An arginine, long and positively charged, sits on a helix of the target, with a leucine, a valine, an alanine and two glutamates nearby. The target is a putative toxin-antitoxin system antitoxin component (TIGR02293 family) from Algoriphagus, and the binder is a 114-residue nanobody.

Target sequence: MLYINSIIASNSMSLARKKFNPSSPSEKNKASKSWILETEGRNYSWKSKLERVAISREGVPFSALEVIGKKINLPIRDVLTLFDIPQTTYNKKRRENALLGGKETEAVLMITEILDFGIEVFNGETEKFLRWLKKPNQSLGGMSPESFFDSITGIQEVKNCLNRLEYGNLA

Starting design: QVQLQESGGGLVQAGGSLRLSCAASGSIYSSDYAGWYRQAPGKQREFVAISGNDETAYAGSVKGRFTISRDNAKNTVYLQMNSLEPEDTAVYYCNVQTPRGNYWGQGTQVTVSA

A model of the two together, with the target as the first chain:
């Protein structure tokens, strides 16, 4: 790593000075860590993009949306809005213990990864991270990071914002 | 649109081997995800094996016994299944995911008798 030298050289005016390390925590965590999604009937774990794709093709149950809502302190009604799922459809599928489609499953898994990373970027201060998710953000065009969870591309943009915070590129 | 055709299923005694093939009607590149899933009667479809970007991953129940591979010249994905157990009895489905779409085969039956 040589992030310390570049941080010192590149930023004397920013608010949060940033710090840094030579390797990305998300990549280091991915290399040494597995993610877990705990649902009522089954736990899912993955440690690579390939395994995430495999689970996406299998599907996770609709109850995983409640797990996401709990993690981000968002009522299920609002989670369903992010996923464009009508309440009546959710109620039926939840009761049937049905599985989400591939795209929705991938989003759930990627959001799980982002939540773990975001809490780490905020030094374990979960409530600070959750507030950041909900506040307007200049690098996202004035929209909240949470509002970007409605697409795979949006989820990746939130990850990019977190990477910039970790490496001293504050918005 | 890519069409997928599985073959190689059948009846085999426990401890035996089968090789499944999945032929694609179009090119499959190493960056595309290709995999195998299975569904036993009365159960939901479950992951078996996947390949992409020169990496592979397996369900825990088949690791060490099953091997996924590809033949680029034939646009074909294989699943070598060794040391088969009655619990491996299922319809096996090929799946290929490309930037253009997500494709499934019609399935091939594998039956493992005691």
């Amino acid at each position: 790593m040589l992030y310390i030298n570049s941080i010192i050289a590149s930023n004397s005016m920013s608010l949060a000075r940033k710090k840094f390390n030579p390797s990305s925590p998300s990549e280091k965590n991915k290399a040494s860590k597995s993610w877990i999604l705990e649902t009522e009937g089954r736990n899912y774990s993955w440690k690579s993009k390939l395994e995430r794709v495999a689970i996406s093709r299998e599907g996770v149950p609709f109850s995983a949306l409640e797990v996401i809502g709990k993690k981000i302190n968002l009522p299920i009604r609002d989670v369903l809005t992010l996923f464009d799922i009508p309440q009546t459809t959710y109620n039926k599928k939840r009761r049937e213990n049905a599985l989400l489609g591939g795209k929705e499953t991938e989003a759930v898994l990627m959001i799980t990864e982002i939540l773990d990373f975001g809490i780490e970027v905020f030094n374990g201060e979960t409530e600070k991270f959750l507030r950041w998710l909900k506040k307007p953000n200049q690098s996202l065009g004035g929209m909240s990071p949470e509002s970007f969870f409605d697409s795979i591309t949006g989820i990746q943009e939130v990850k990019n914002c977190l990477n910039r915070l970790e490496y001293g590129n504050l918005a | 649109q890519v069409q997928l055709q599985e073959s190689g299923g059948g009846l085999v005694q426990a401890g035996g081997s089968l090789r499944l093939s999945c032929a694609a009607s179009g090119s499959i590149y190493s960056s595309d995800y290709a995999g195998w899933y299975r569904q036993a009667p009365g159960k939901q479809r479950e992951f078996v094996a996947i390949s992409g970007n020169d990496e592979t991953a397996y369900a825990g129940s088949v690791k060490g016994r099953f091997t996924i591979s590809r033949d680029n010249a034939k646009n074909t994905v294989y699943l070598q299944m060794n040391s088969l157990e009655p619990e491996d009895t299922a319809v096996y489905y090929c799946n290929v995911q490309t930037p253009r779409g997500n494709y499934w085969g019609q399935g091939t039956q594998v039956t493992v008798s005691a």

Every structure and binding outcome here is predicted by modelling the two proteins together, and none is measured. Numbering runs sequentially along each chain, without an antibody scheme.

At the start, the binder's Tyr33 and Ile50 rest against target Leu50 and Val53, while its Tyr37, Gln97 and Asn102 meet that arginine, Arg57. All edits are to the binder.

Problem: Binder Gln97, in CDR3, hydrogen-bonds to target Arg57. Does predicted binding go down after Gln97Tyr?

Solution: Yes, it goes down sharply, and the model finds no reliable pose. A rigid aromatic ring probably cannot reproduce the flexible amide's hydrogen bond.

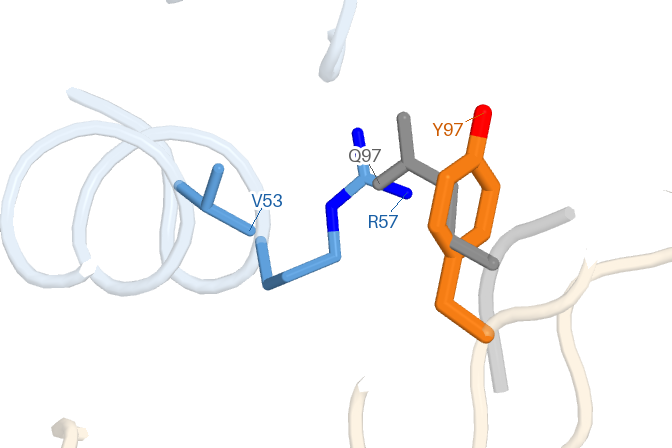
Gln97Tyr beside target Val53 and Arg57, with the old side chain gray, the new one orange and target residues blue. Only one of the repeated predictions is pictured each time, with dashes for its possible hydrogen bonds; the text follows the consensus of the predictions, so the two can differ.

Problem: Binder Ser51, in CDR2, only grazes target Leu50. Does Ser51Gly make the binder stick better?

Solution: No, predicted binding is far worse, and the binder's placement becomes uncertain. So slight a contact hardly explains this, but glycine may loosen the start of the loop.

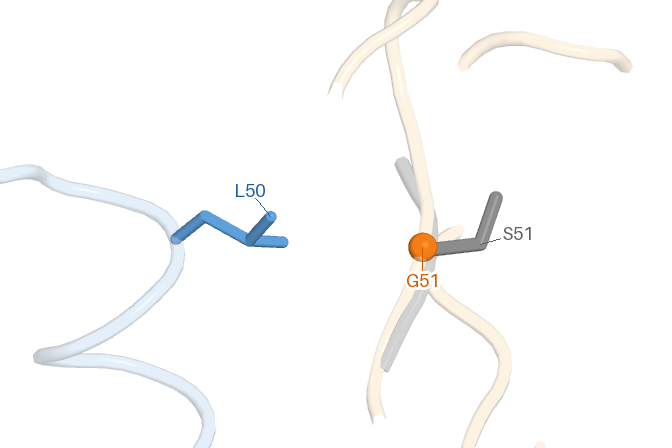
Ser51Gly overlaid on the earlier pose, with target Leu50.

Problem: Binder Thr56, also in CDR2, brushes target Leu50. With Thr56Trp, would the binder hold on more firmly?

Solution: No, it is predicted to hold less firmly. No dependable pose emerges, and tryptophan may simply be too bulky for this spot.

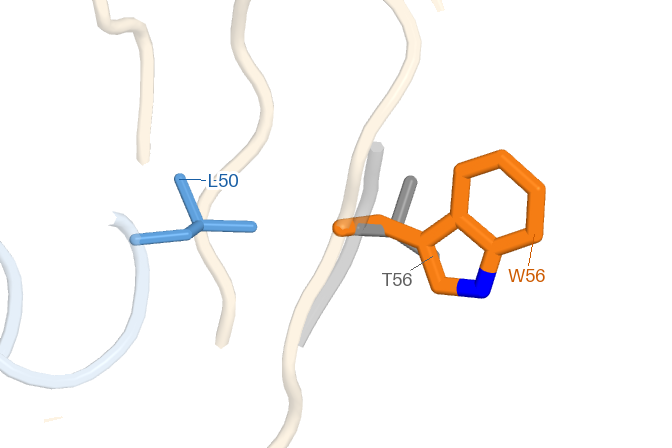
Thr56Trp overlaid on the earlier pose, with target Leu50.

Problem: Binder Asn95, in CDR3, makes marginal contact with target Arg57. Does Asn95Val undermine the best design so far?

Solution: Yes, it severely undermines predicted binding, leaving no trustworthy contacts to read. The position may need a polar amide, or may not accommodate a side chain that branches near the backbone.

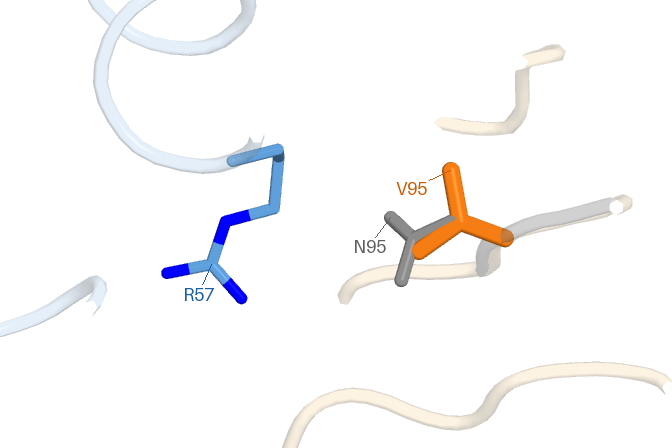
Asn95Val overlaid on the earlier pose, with target Arg57.

Problem: Binder Asn102, in CDR3, lies against target Arg57 and hydrogen-bonds to it. Does binding drop after Asn102Phe?

Solution: Yes, modelled binding drops, and the pose is in doubt. Phenylalanine has no side-chain oxygen to accept the arginine's hydrogen bond, which is a likely cause.

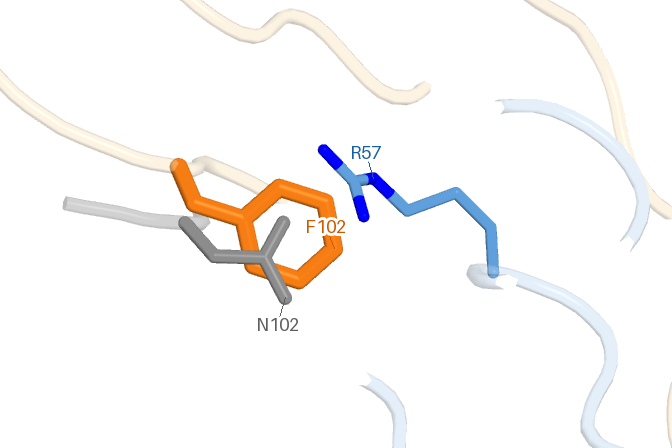
Asn102Phe with target Arg57.

Problem: Binder Ala57, in CDR2, sits against target Leu50. Does Ala57Tyr improve binding?

Solution: No, it makes computed binding much worse, with no convincing placement. A space that suits a methyl group probably cannot take a whole ring.

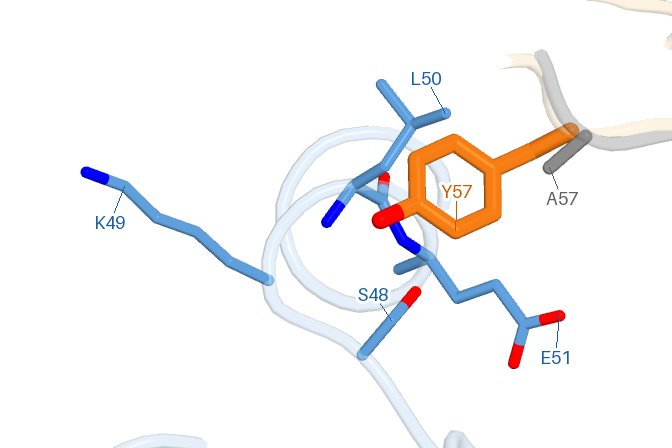
Ala57Tyr overlaid on the earlier pose, with target Ser48, Lys49, Leu50 and Glu51.

Problem: Binder Tyr58, in CDR2, has no consistent contact with the target. Would Tyr58Gly give a firmer hold?

Solution: Yes, the predicted hold is firmer, and the edit is carried forward. The glycine makes no lasting contact either, but the pose shifts. Binder Phe47 now leans on target Arg57 and Glu58, and binder Glu55 hydrogen-bonds to target Ser48. In exchange, binder Tyr37 loses its hydrogen bond to the backbone of target Ala54 and its packing against Arg57, and binder Gln44 leaves target Leu99. The benefit seems indirect: removing the ring or freeing the backbone may let CDR2 settle differently.

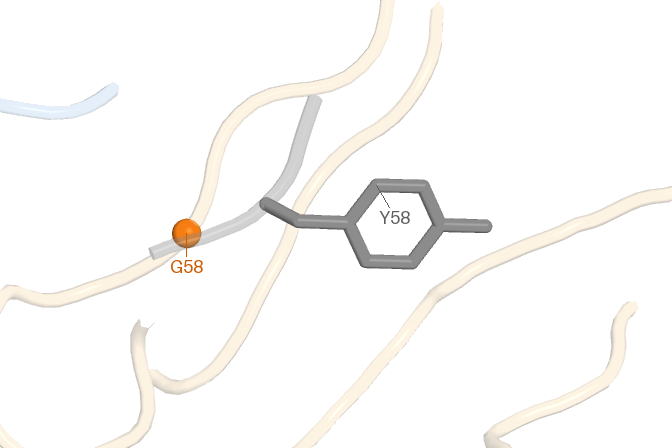
Tyr58Gly, with no target residue close enough to draw.

Problem: Binder Tyr33, in CDR1, rests on target Leu50. Does Tyr33Ser undermine what the best design so far does well?

Solution: Yes, predicted binding suffers greatly, and the model cannot place the binder reliably. Serine is probably too small and polar to cover the leucine as the ring does.

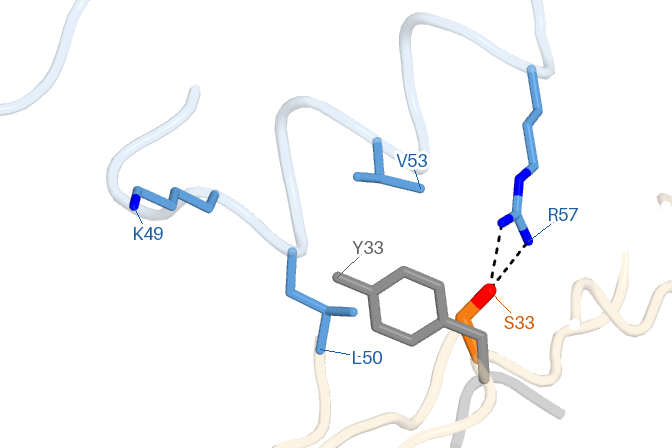
Tyr33Ser with target Lys49, Leu50, Val53 and Arg57.

Problem: Binder Gln97 still hydrogen-bonds to target Arg57. Does binding fall after Gln97Asp?

Solution: Yes, computed binding falls steeply, with no clear pose. A negative charge ought to suit arginine, but aspartate is one carbon shorter than glutamine and may not reach its partner.

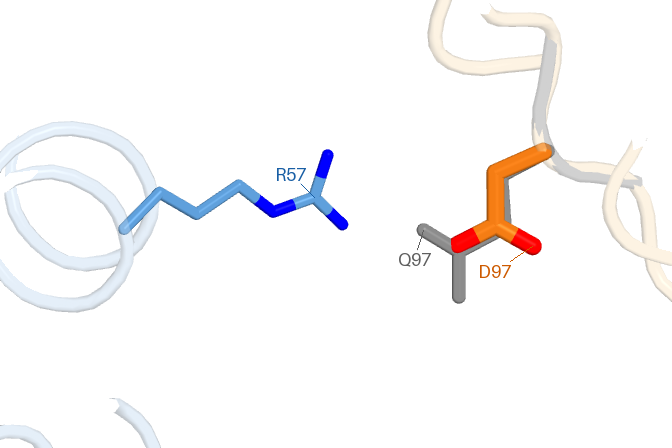
Gln97Asp overlaid on the earlier pose, with target Arg57.

Problem: Binder Asn95 remains at the fringe of target Arg57. Does Asn95Ile help the binder stick?

Solution: No, binding is expected to be far worse, and the arrangement is unresolved. Isoleucine, like valine, is hydrophobic and branched near the backbone, which strengthens the suspicion that such side chains fit poorly here.

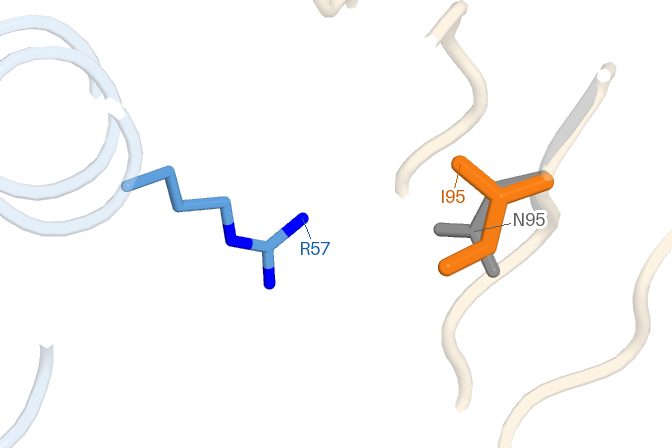
Asn95Ile overlaid on the earlier pose, with target Arg57.

Problem: Binder Glu55, in CDR2, hydrogen-bonds to target Ser48 and lies along Leu50. Would the binder grip more firmly with Glu55Met?

Solution: No, its predicted grip is far weaker, and no credible pose remains. Methionine could still offer the leucine a greasy surface, so the missing carboxylate and its hydrogen bond are the likelier cost.

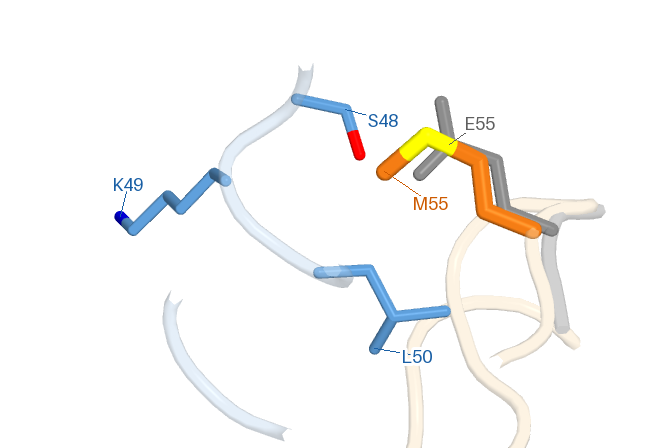
Glu55Met overlaid on the earlier pose, with target Ser48, Lys49 and Leu50.

Problem: Binder Ile50, in CDR2, nestles against target Leu50 and Arg57. Does Ile50Tyr set back the best design so far?

Solution: Yes, it is a large setback for modelled binding, and the docking becomes uncertain. In the middle of the interface, the longer ring probably crowds the helix.

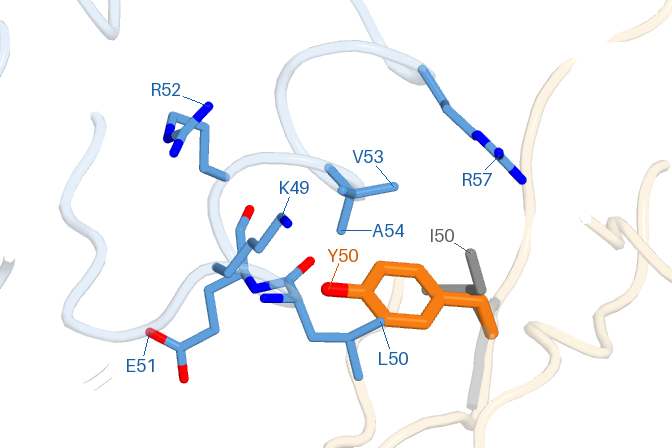
Ile50Tyr overlaid on the earlier pose, with target residues including Leu50, Val53, Ala54 and Arg57.

Problem: Binder Gln97 meets target Arg57 through a hydrogen bond from its neutral amide. Does binding go down after Gln97Glu?

Solution: No, predicted binding goes up instead, and the edit is kept alongside Tyr58Gly. Binder Glu97 forms a salt bridge with target Arg57. Glutamate adds charge while keeping glutamine's length, and the contrast with aspartate suggests that charge helps only with enough reach.

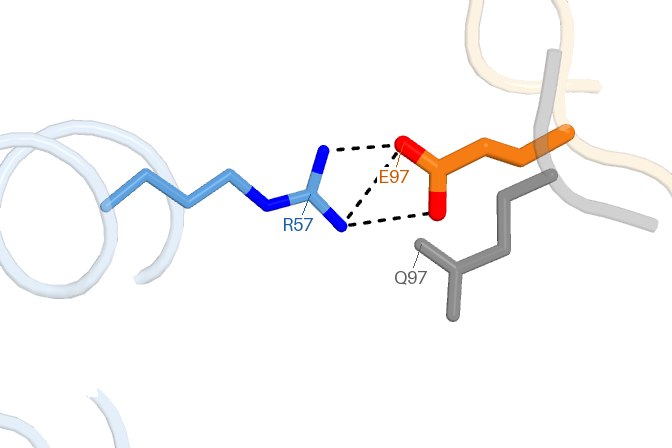
Gln97Glu with target Arg57.

Problem: Binder Gly52, in CDR2, scarcely reaches target Leu50. Does Gly52Lys make the binder stick better?

Solution: Yes, computed binding improves, and this edit is kept too. The lysine itself only skims target Leu50, but binder Ile50 gains packing against target Arg57, and binder Ala57 against target Leu50. Binder Glu55 also comes close to target Glu51, a pairing of like charges. The lysine may offset that repulsion, or replacing glycine may steady the loop.

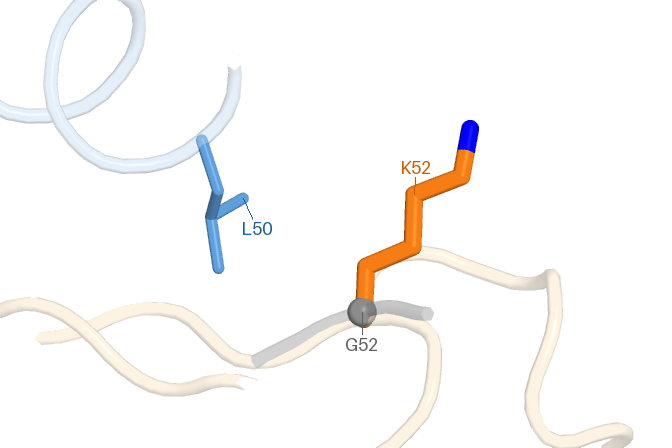
Gly52Lys with target Leu50.

Problem: Binder Thr56 still makes only glancing contact with target Leu50. Would Thr56Ile make the hold firmer?

Solution: No, the predicted hold is about as firm as before, so threonine stays. Isoleucine touches the leucine just as lightly. This position seems to tolerate a modest side chain better than tryptophan, although the two are tested in different backgrounds.

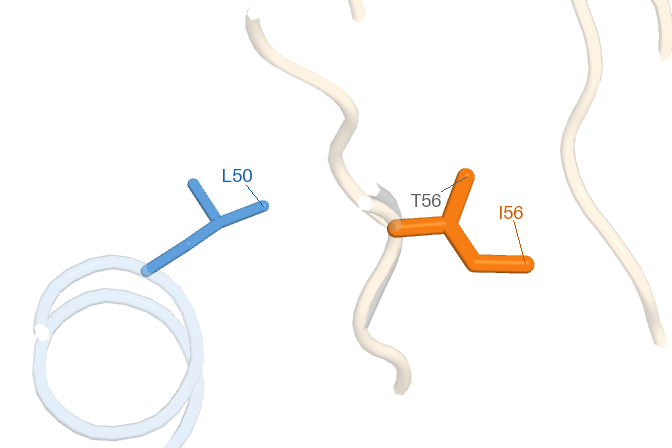
Thr56Ile with target Leu50, the old binder overlaid on the new pose.

Problem: Binder Tyr33 continues to cover target Leu50. Does Tyr33Asp undermine the best design so far?

Solution: Yes, expected binding is much poorer, with no dependable placement. As with serine, the likely cause is loss of the ring, and a charge is a poor neighbour for leucine.

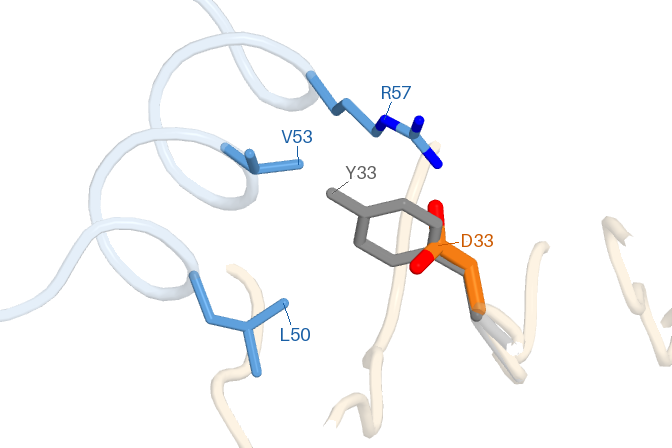
Tyr33Asp overlaid on the earlier pose, with target Leu50, Val53 and Arg57.

Problem: Binder Glu97 has a salt bridge with target Arg57. Does binding decline after Glu97Asn?

Solution: Yes, predicted binding declines, so glutamate stays. The pose shifts, and the asparagine keeps no regular contact with the target. It probably lacks both the reach and the charge to hold the arginine.

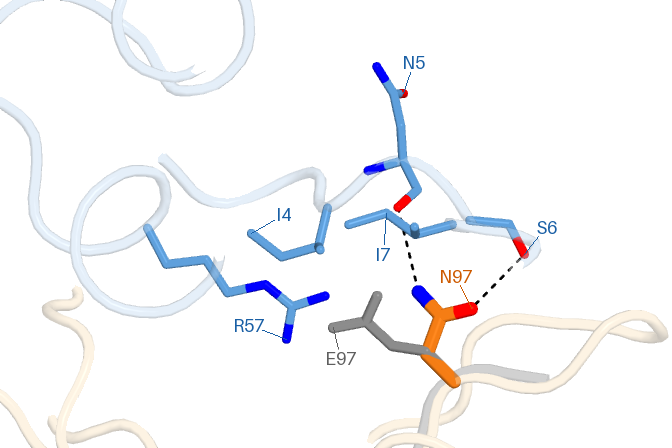
Glu97Asn with target Ile4, Asn5, Ser6, Ile7 and Arg57, the old binder overlaid on the new pose.

The best design overall combines Gly52Lys, Tyr58Gly and Gln97Glu. It is predicted to bind far better than the start, though confidence in its modelled interface is only moderate.

Final design: QVQLQESGGGLVQAGGSLRLSCAASGSIYSSDYAGWYRQAPGKQREFVAISKNDETAGAGSVKGRFTISRDNAKNTVYLQMNSLEPEDTAVYYCNVETPRGNYWGQGTQVTVSA

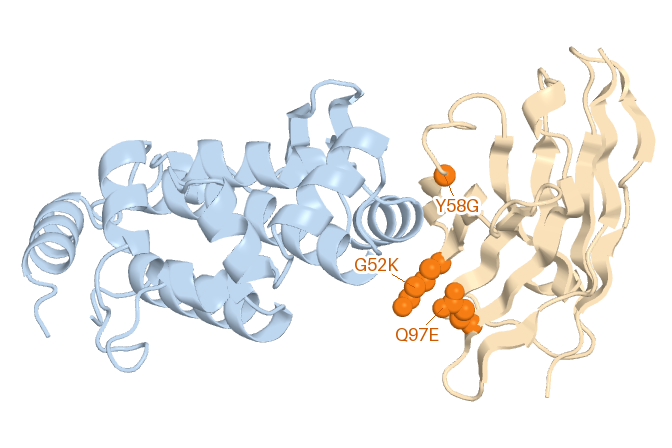
The whole final complex, with the target pale blue, the binder pale orange and the side chains that differ from the start as orange spheres.

The predictions favor a binder that pairs with target Arg57 and covers target Leu50. For the arginine, they prefer a long acidic side chain, glutamate, at binder position 97, over shorter or aromatic ones. They also prefer asparagine at binder positions 95 and 102 to the hydrophobic replacements tried. For the leucine, they favor an aromatic ring at binder position 33, isoleucine at 50 and a small alanine at 57, with binder Glu55 hydrogen-bonding to target Ser48 alongside.

Other contacts complete the final model but are untested by edits. Binder Tyr37 hydrogen-bonds to target Arg57, binder Phe47 rests on target Ala54 and Arg57, and binder Ala59 and the Gly60 backbone meet target Glu58.

Glycine at binder position 58 and lysine at 52 are favored as well, apparently for their effect on neighbouring residues. The predictions argue against large rings at binder positions 50, 56 and 57, small polar residues at 33, glycine at 51 and methionine at 55.